Engineer: How does a small protein grip a surface where exposed strands mix greasy side chains with acidic ones? It has to cover the former without burying the latter's charges unpaired. That is the problem on this face of glycine cleavage system protein H from Enterobacterales.

The target sequence is MKTKVMKFTPYFEWVNHYYQAQYRVGITEFAQQTLGEIVYLELPQPGSLVKKDEPCGFVESRKSVVDILAPLSGVIVAENRSLIMNPKQINQSPYEEGWLFTIETDDTQQWNSLLESEPHLENGRGIQND

The starting minibinder, 77 residues long, is MEFKEFFKKMAAIAAGMNYEEFKKMLTLEDFEELVKQLEEKNGFFGGKIIDFENYSPEEVKLIRFLFKFRHDQIKKR

A model of the two together, with the target as the first chain:
Amino acid sequence: MKTKVMKFTPYFEWVNHYYQAQYRVGITEFAQQTLGEIVYLELPQPGSLVKKDEPCGFVESRKSVVDILAPLSGVIVAENRSLIMNPKQINQSPYEEGWLFTIETDDTQQWNSLLESEPHLENGRGIQND
Amino acid sequence: MEFKEFFKKMAAIAAGMNYEEFKKMLTLEDFEELVKQLEEKNGFFGGKIIDFENYSPEEVKLIRFLFKFRHDQIKKR
């Protein structure tokens, strides 16, 4: 089955329900375009506890820097180590090879509260309805 | 103390340092003040893009050190 469920944060992050209680996290196409060429990042290490809406890493481009905010509370179970040597992978493939990290959590209420559509996609306003 | 002058002074100090030297020199009080100045200009660290165009190269270096320092503090908690 190729069905995926992708949700979003107001901070232009995407979250895929990856499998079971694991959720994969990255930044959106809009975010990577806005940032420009990414040259450095720091990701939360596997085993770390993260709390929803709190900084857990950051991304630096040639022209800017931005925090990565945890979209869900939980435990980091994987980081995308390929990004250490090739951060431009985020620019080239933000939804696939450019994933950042995976969170494990049983908090389905936090997952249900995420945005169903990307905020910048709606004409006039990127208002989410939750 | 003037808001912008403190940030510029710290950026000039940091310009001659690598991150490990800067980290040893930086007091928690100075860190909190620098973050306050960044937040007043840009909003929270969280979720706001800090555009380097509005800063000198020395200030950009300081901003990069502050992001790294904050991340290190999170990891050590």

Analyst: All the structures and outcomes here are computed, not measured, so any effect on binding is a prediction. A binder loop runs along the target from K63 to D67, pairing backbone with backbone. The binder's fourth helix lies across target F58 and P55 and offers basic side chains to target E42, E60 and D67.

Engineer: Take R64Y with F67W, both in that helix. How does the design fare?

Analyst: The calculation strongly disfavors it and finds no reliable pose. Originally, binder R64 forms a salt bridge with target E60, and binder F67 rests on target F58, V65, V66 and D67. Losing the charge or crowding that patch could be responsible, but the changes can't be separated. The starting sequence remains the working design.

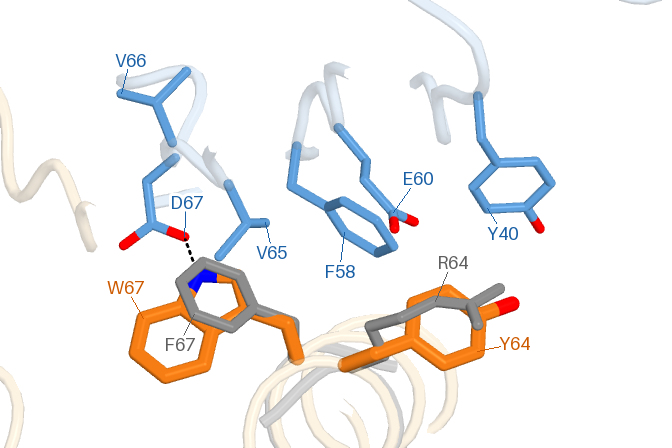
F67W and R64Y near target Y40, F58, E60 and V65 to D67, with old side chains gray, new ones orange and target residues blue. Dashes in these pictures mark polar contacts in a single prediction; the text goes by what most predictions agree on, which may be fewer bonds.

Engineer: What about F45H, in the loop?

Analyst: It is disfavored and dropped. Binder F45 only grazes target D67, and histidine makes no lasting contact. Binder E39 comes close to the like charge of target D67, which may hurt, though binder H71 gains packing on target G57. The contacts give no firm explanation.

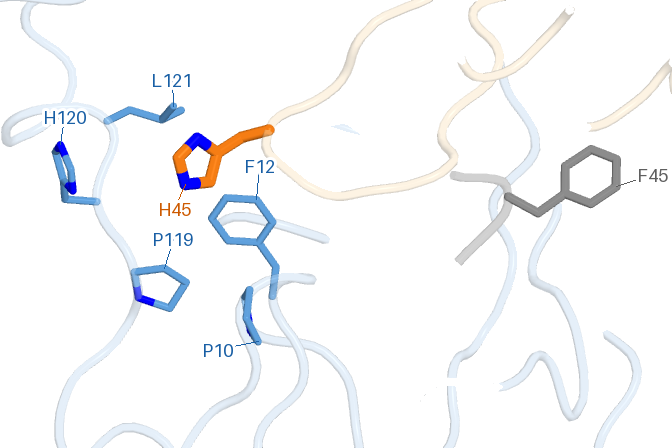
F45H with target P10, F12 and P119 to L121, the old binder overlaid on the new pose.

Engineer: And G46P, next door?

Analyst: The calculation favors it, and it becomes the working design. Glycine's backbone hydrogen bond to target D67 gives way to proline packing against target L69. Proline has no amide hydrogen to donate, but its nonpolar ring suits leucine, and it may also stiffen the loop.

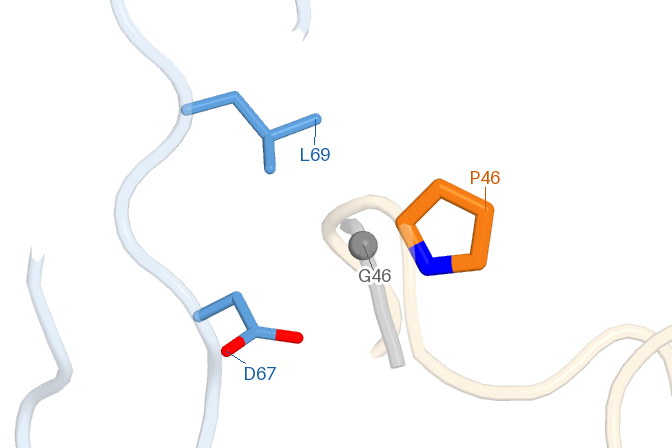
G46P beside target D67 and L69.

Engineer: What happens with G47L and H71I together?

Analyst: That pair is disfavored, so neither stays. Binder G47 lightly touches target Y11, V66, D67 and L69, whereas leucine brushes only D67. In the helix, isoleucine keeps histidine's packing on target P55, C56 and G57 but loses target F58 and a hydrogen bond to the G57 backbone. Binder K75 also loses its salt bridge to target E42. New contacts elsewhere apparently don't compensate, and either change could be at fault.

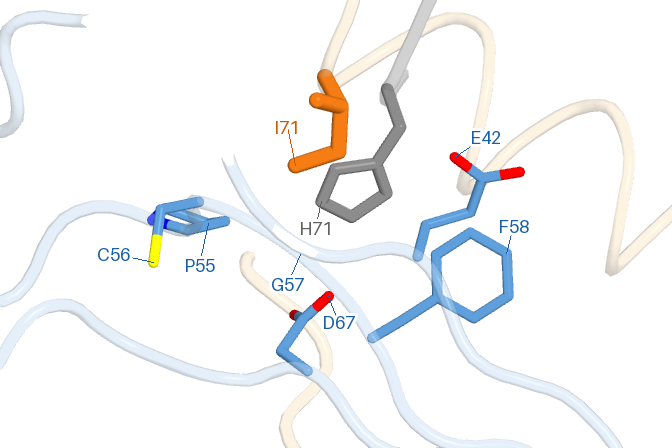
H71I among target E42, P55 to F58 and D67.

Engineer: How about F52W with F67L?

Analyst: The calculation disfavors this design, and it is set aside. In the loop, tryptophan keeps phenylalanine's contacts with target E60 and K63 to V65 and adds a hydrogen bond to E60. In the helix, leucine reaches target F58 and V65 but no longer V66 or D67, and binder H71 comes off target F58. Thinner coverage of that patch is a plausible cause, though not an isolated one.

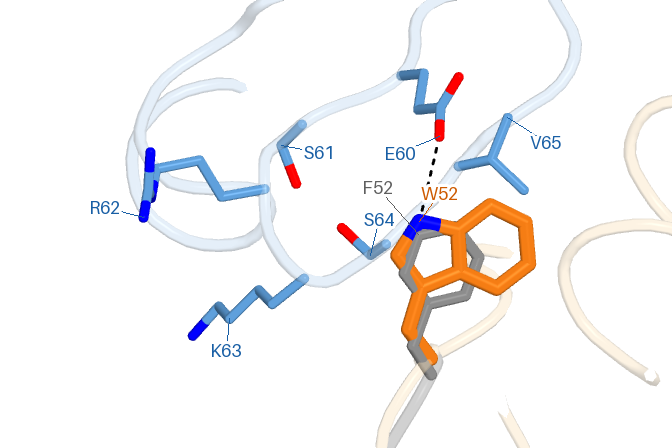
F52W along target E60 to V65.

Engineer: And F67H alone?

Analyst: It is strongly disfavored, and phenylalanine stays. Histidine touches target V65 and hydrogen-bonds to target D67, but gives up target F58 and V66. I infer that a polar bond is poor compensation for a nonpolar ring fitted against these hydrophobic side chains.

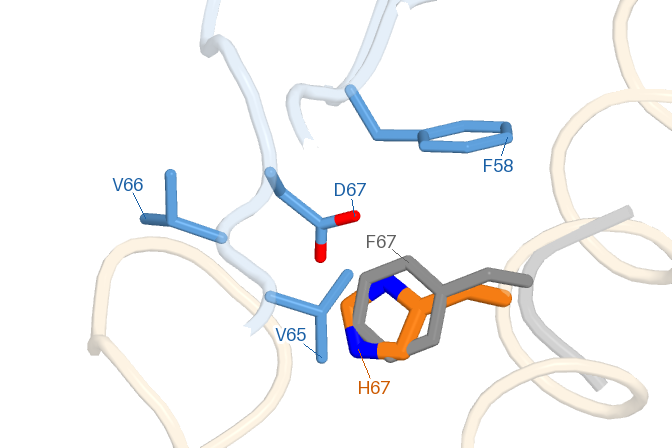
F67H against target F58, V65, V66 and D67.

Engineer: What do D51T and K75Y do?

Analyst: Together they are favored by the calculation, and both enter the working design. Binder position 51 barely reaches target K63 and S64 with either side chain. Binder position 75 trades a salt bridge with target E42 for packing on target P44, S48 and C56, plus a hydrogen bond to the C56 backbone. Tyrosine suits such a spot, offering a broad ring and a polar tip. Binder K68 also gains packing on target Y40, and binder H71 on target L43. The contacts point toward the tyrosine, but this pair alone can't establish that.

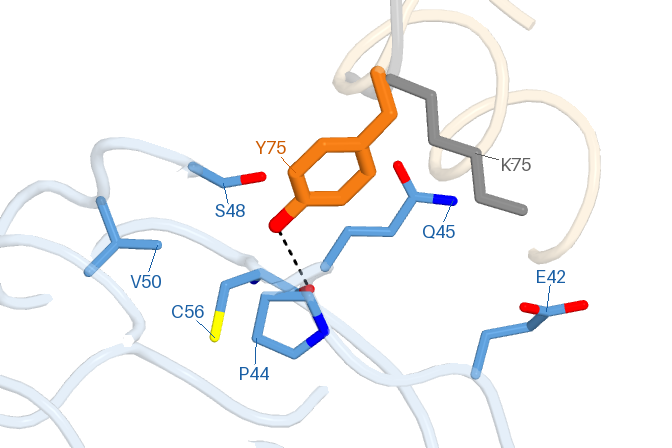
K75Y near target E42, P44, S48 and C56.

Engineer: Suppose F45H is combined with F67I.

Analyst: The calculation strongly disfavors that, and neither is kept. Binder position 45 stays marginal, brushing target D67 instead of R125. Isoleucine retains target F58 and V65 but loses D67, while binder H71 leaves target E42 and L43. A branched side chain may fill the space less well than a flat ring, but F45H was already disfavored alone and may share the blame.

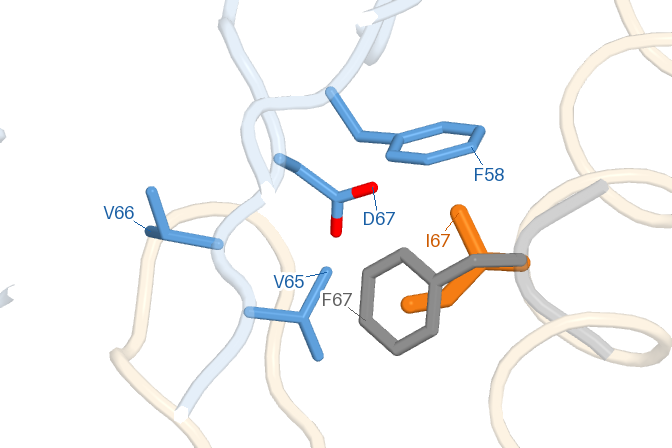
F67I facing target F58, V65, V66 and D67.

Engineer: What about Y75V?

Analyst: This one is strongly disfavored, so tyrosine remains. Valine holds no stable contact with the target, forfeiting the packing on target P44, S48 and C56 and the backbone hydrogen bond. Binder K68 and H71 pick up polar contacts with target E42, evidently not enough. This single change suggests that the position needs tyrosine's reach, and that hydrophobicity alone won't do.

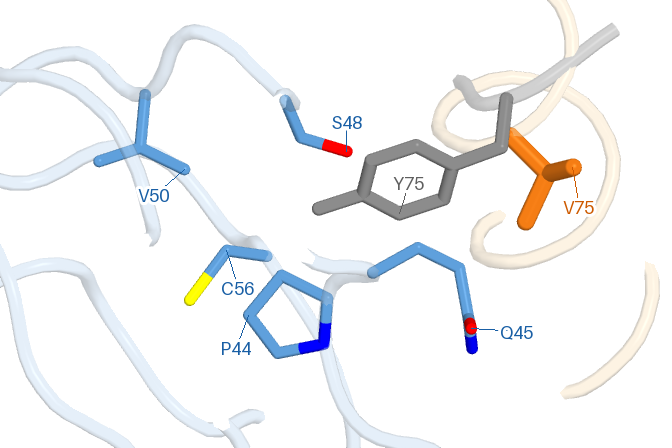
Y75V opposite target P44, S48 and C56.

Engineer: How do I63V and K68Y fare?

Analyst: They are strongly disfavored by the calculation and left out. Binder position 63 only skims target V65, before and after. Tyrosine at binder position 68 keeps lysine's packing on target Y40 and adds target F58 and a hydrogen bond to target E60. However, binder F52 loses target R62, H71 loses target L43, and Y75 loses target S48. The ring may unsettle its neighbors, or the positive charge may be missed on this acidic surface. I63V can't be excluded either.

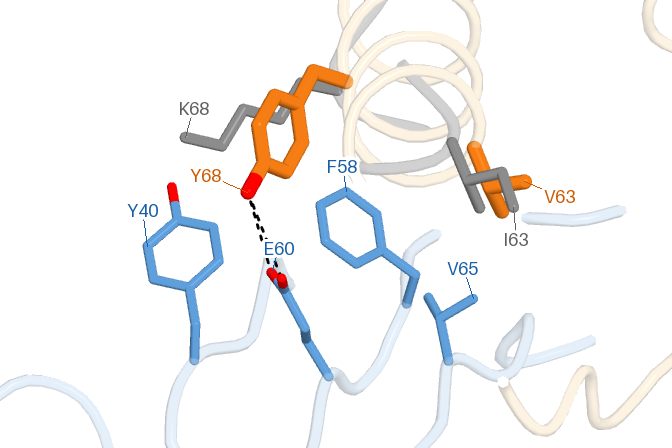
K68Y and I63V near target Y40, F58, E60 and V65.

Engineer: And F52Y with H71K?

Analyst: The calculation comes out strongly against them, and the working design stands. Tyrosine hydrogen-bonds to target E60 but loses phenylalanine's contact with target R62. Lysine forms a salt bridge with target E42 and a hydrogen bond to the target L43 backbone, but leaves target F58. Binder Y75 also slips from target P44 and S48. The new polar bonds may not repay the lost packing, though I can't divide the cost between the changes.

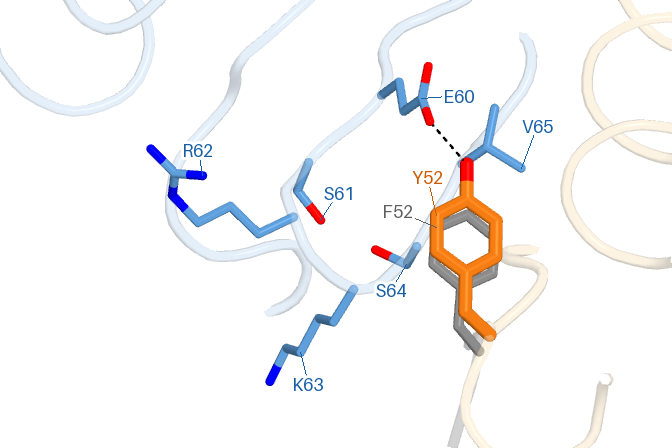
F52Y alongside target E60 to V65.

Engineer: What does F52S do by itself?

Analyst: It is strongly disfavored and discarded. Serine keeps the backbone hydrogen bond and packing with target K63, but loses target R62, S64 and V65. The pose shifts, and binder I49 lets go of target L35. Backbone pairing alone seems insufficient, and a large side chain probably helps seat the loop.

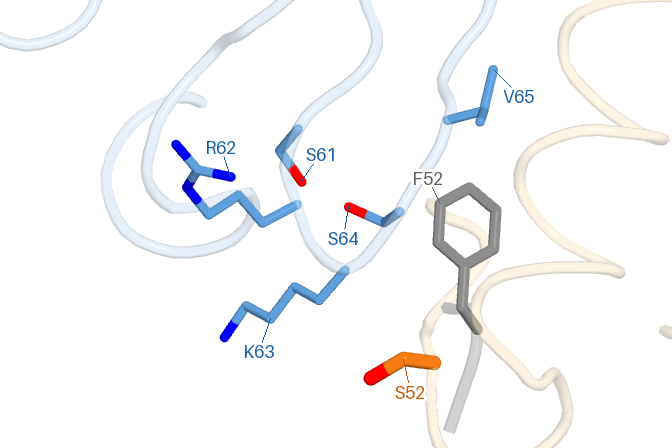
F52S beside target S61 to V65.

Engineer: Consider R70K with H71M.

Analyst: The calculation favors this pair, and both are carried forward. Lysine preserves arginine's salt bridge to target D67 and adds packing on target P55. Methionine keeps histidine's contacts with target E42 and F58, exchanging target L43 for C56 and G57. Its flexible, nonpolar chain may follow the strand while staying on F58, which isoleucine and lysine both left. Neither change can take the credit alone.

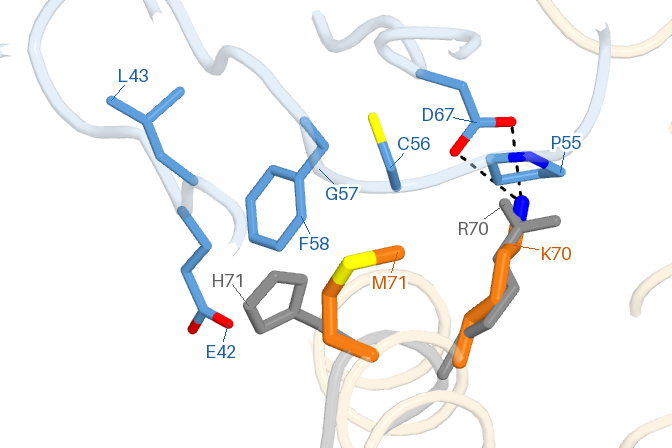
H71M and R70K with target E42, L43, P55 to F58 and D67.

Engineer: And F52W on its own, in this working design?

Analyst: It is neither favored nor disfavored, so phenylalanine stays. Tryptophan keeps the backbone bond to target K63 and the packing from K63 to V65, touching target E60 in place of R62. The larger ring seems tolerated. That makes F67L the likelier liability in their earlier pairing, although the background differs.

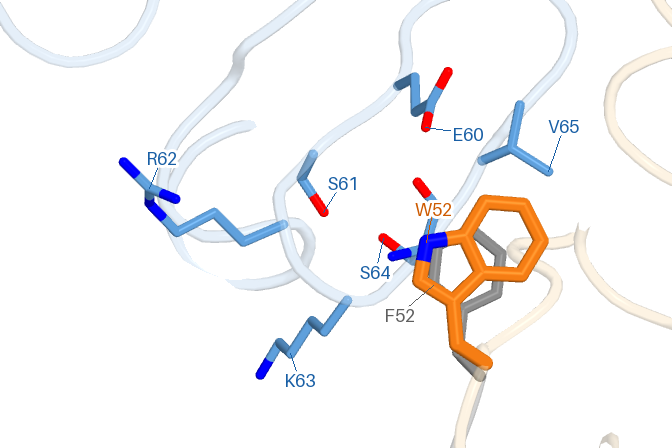
F52W next to target E60 to V65.

Engineer: What about T51V, F67I and Y75D together?

Analyst: That design is strongly disfavored, with no trustworthy pose, and none of its changes is kept. Binder T51 had little contact to lose. However, binder F67 covered target F58 and V65 to D67, and binder Y75 engaged target P44 and C56. Removing both rings, and adding an acid near an acidic surface, could plausibly undo the interface.

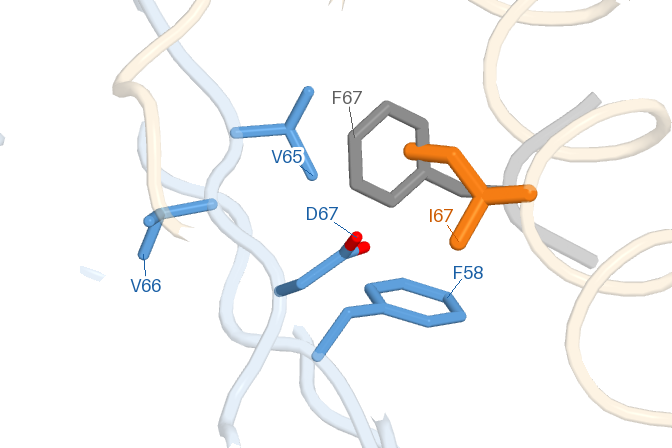
F67I with target F58, V65, V66 and D67.

Engineer: How does F52Y with R64Y do?

Analyst: The calculation strongly disfavors it, and both are dropped. Binder Y52 keeps phenylalanine's contacts and adds a hydrogen bond to target E60. Binder Y64 packs on target Y40, F58 and E60 but cannot replace arginine's salt bridge to E60. The pose moves, and binder I49 loses target L35. The missing charge fits both designs containing R64Y, but F52Y has also appeared only in disfavored pairs, so the cause stays open.

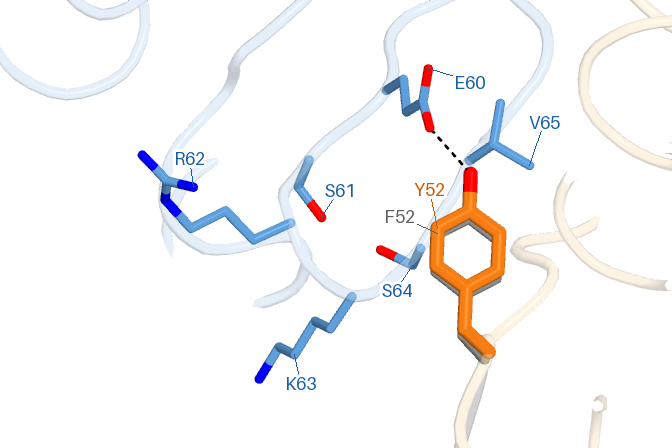
F52Y against target E60 to V65.

Engineer: What of F44Y, I50V and F52W, all in the loop?

Analyst: They are favored by the calculation and join the working design. Binder F44 had no consistent contact, whereas tyrosine's added hydroxyl can donate a hydrogen bond, and Y44 makes one to target D67. Valine preserves isoleucine's backbone pairing with target V65, and tryptophan again swaps target R62 for E60. Binder P46 gains packing on target P55, and binder G47 a backbone bond to target D67, while binder M71 loses target E42. Since F52W alone was neutral, the gain probably involves the other changes or the combination.

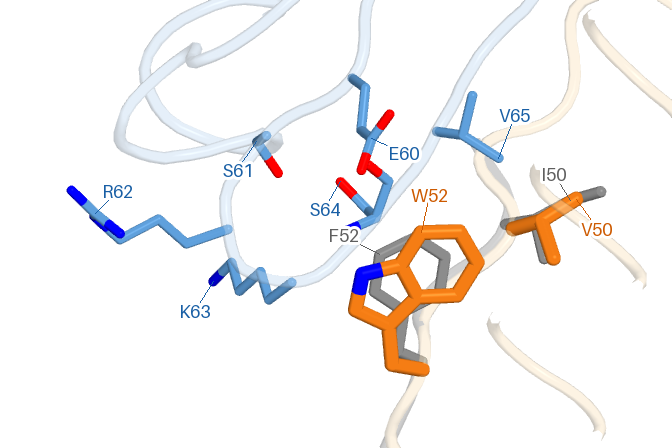
F52W and I50V along target E60 to V65.

Engineer: And F45K with T51D?

Analyst: The calculation is about indifferent, so the working design is unchanged. Before and after, binder position 45 only brushes target D67, and position 51 target K63 and S64. Binder V50 gains packing on target V65, while binder K70 loses target P55. Restoring aspartate at no apparent net cost supports K75Y as the main contributor in its pairing with D51T.

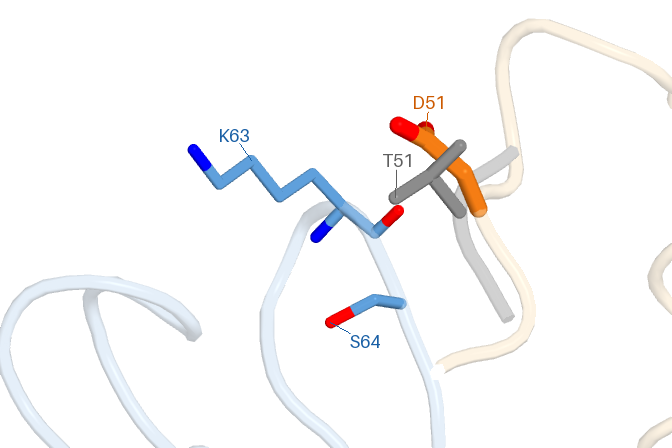
T51D near target K63 and S64.

Engineer: What happens with G47N, I49S and K70P?

Analyst: They are strongly disfavored and not adopted, and no dependable pose emerges. Binder G47 had a backbone bond to target D67, I49 packed on target T34, L35 and V66, and K70 touched target P55 while pairing with D67. Asparagine may crowd the loop, serine removes hydrophobic bulk, and proline removes a charge and can disrupt a helix. Any of these could contribute.

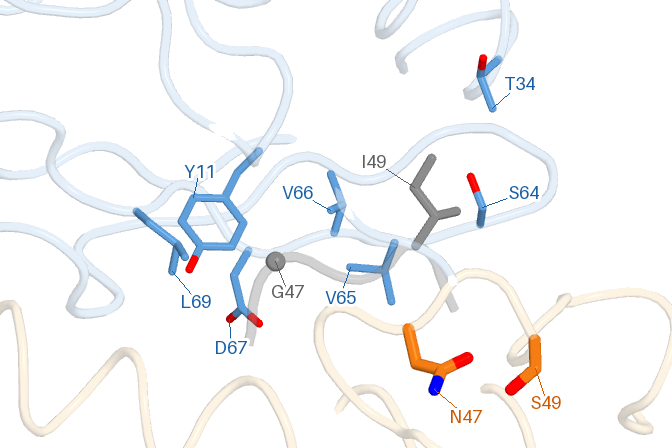
I49S and G47N with target Y11, T34, S64 to D67 and L69, the variant overlaid on the earlier design's pose.

Engineer: Which design comes out best overall?

Analyst: The one carrying F44Y, G46P, I50V, D51T, F52W, R70K, H71M and K75Y. The calculation strongly favors it over the start, and its interface is predicted with confidence.

Its sequence is MEFKEFFKKMAAIAAGMNYEEFKKMLTLEDFEELVKQLEEKNGYFPGKIVTWENYSPEEVKLIRFLFKFKMDQIYKR

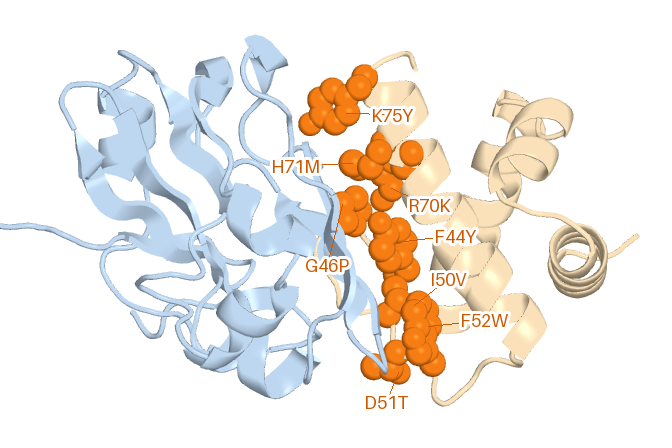
The whole final complex, with the target pale blue, the binder pale orange and side chains that differ from the start as orange spheres.

Engineer: So what does this target want from a binder?

Analyst: The predictions favor a loop paired with the target's backbone, beside a helix that covers its nonpolar patch. In the loop, binder positions 50 and 52 bond to target V65 and K63, with phenylalanine or tryptophan at 52. Proline is favored at binder position 46. The best design also has I49 against target L35 and V66, and Y44 and G47 bonding to target D67, though these were never varied singly.

In the helix, the predictions favor phenylalanine at binder position 67, over target F58, V65 and V66, and tyrosine at 75, reaching target P44 and C56. Methionine at 71 fits along target C56 to F58. Basic residues at binder positions 64, 68 and 70 meet target E60, E42 and D67, respectively.

The clearest things to avoid are small side chains at binder positions 52 and 75 and histidine at 67. Every design replacing F67 is disfavored, as is every design putting tyrosine in place of R64 or K68, although most of those carry other changes. On this surface, an extra hydrogen bond or salt bridge seldom appears to repay lost packing.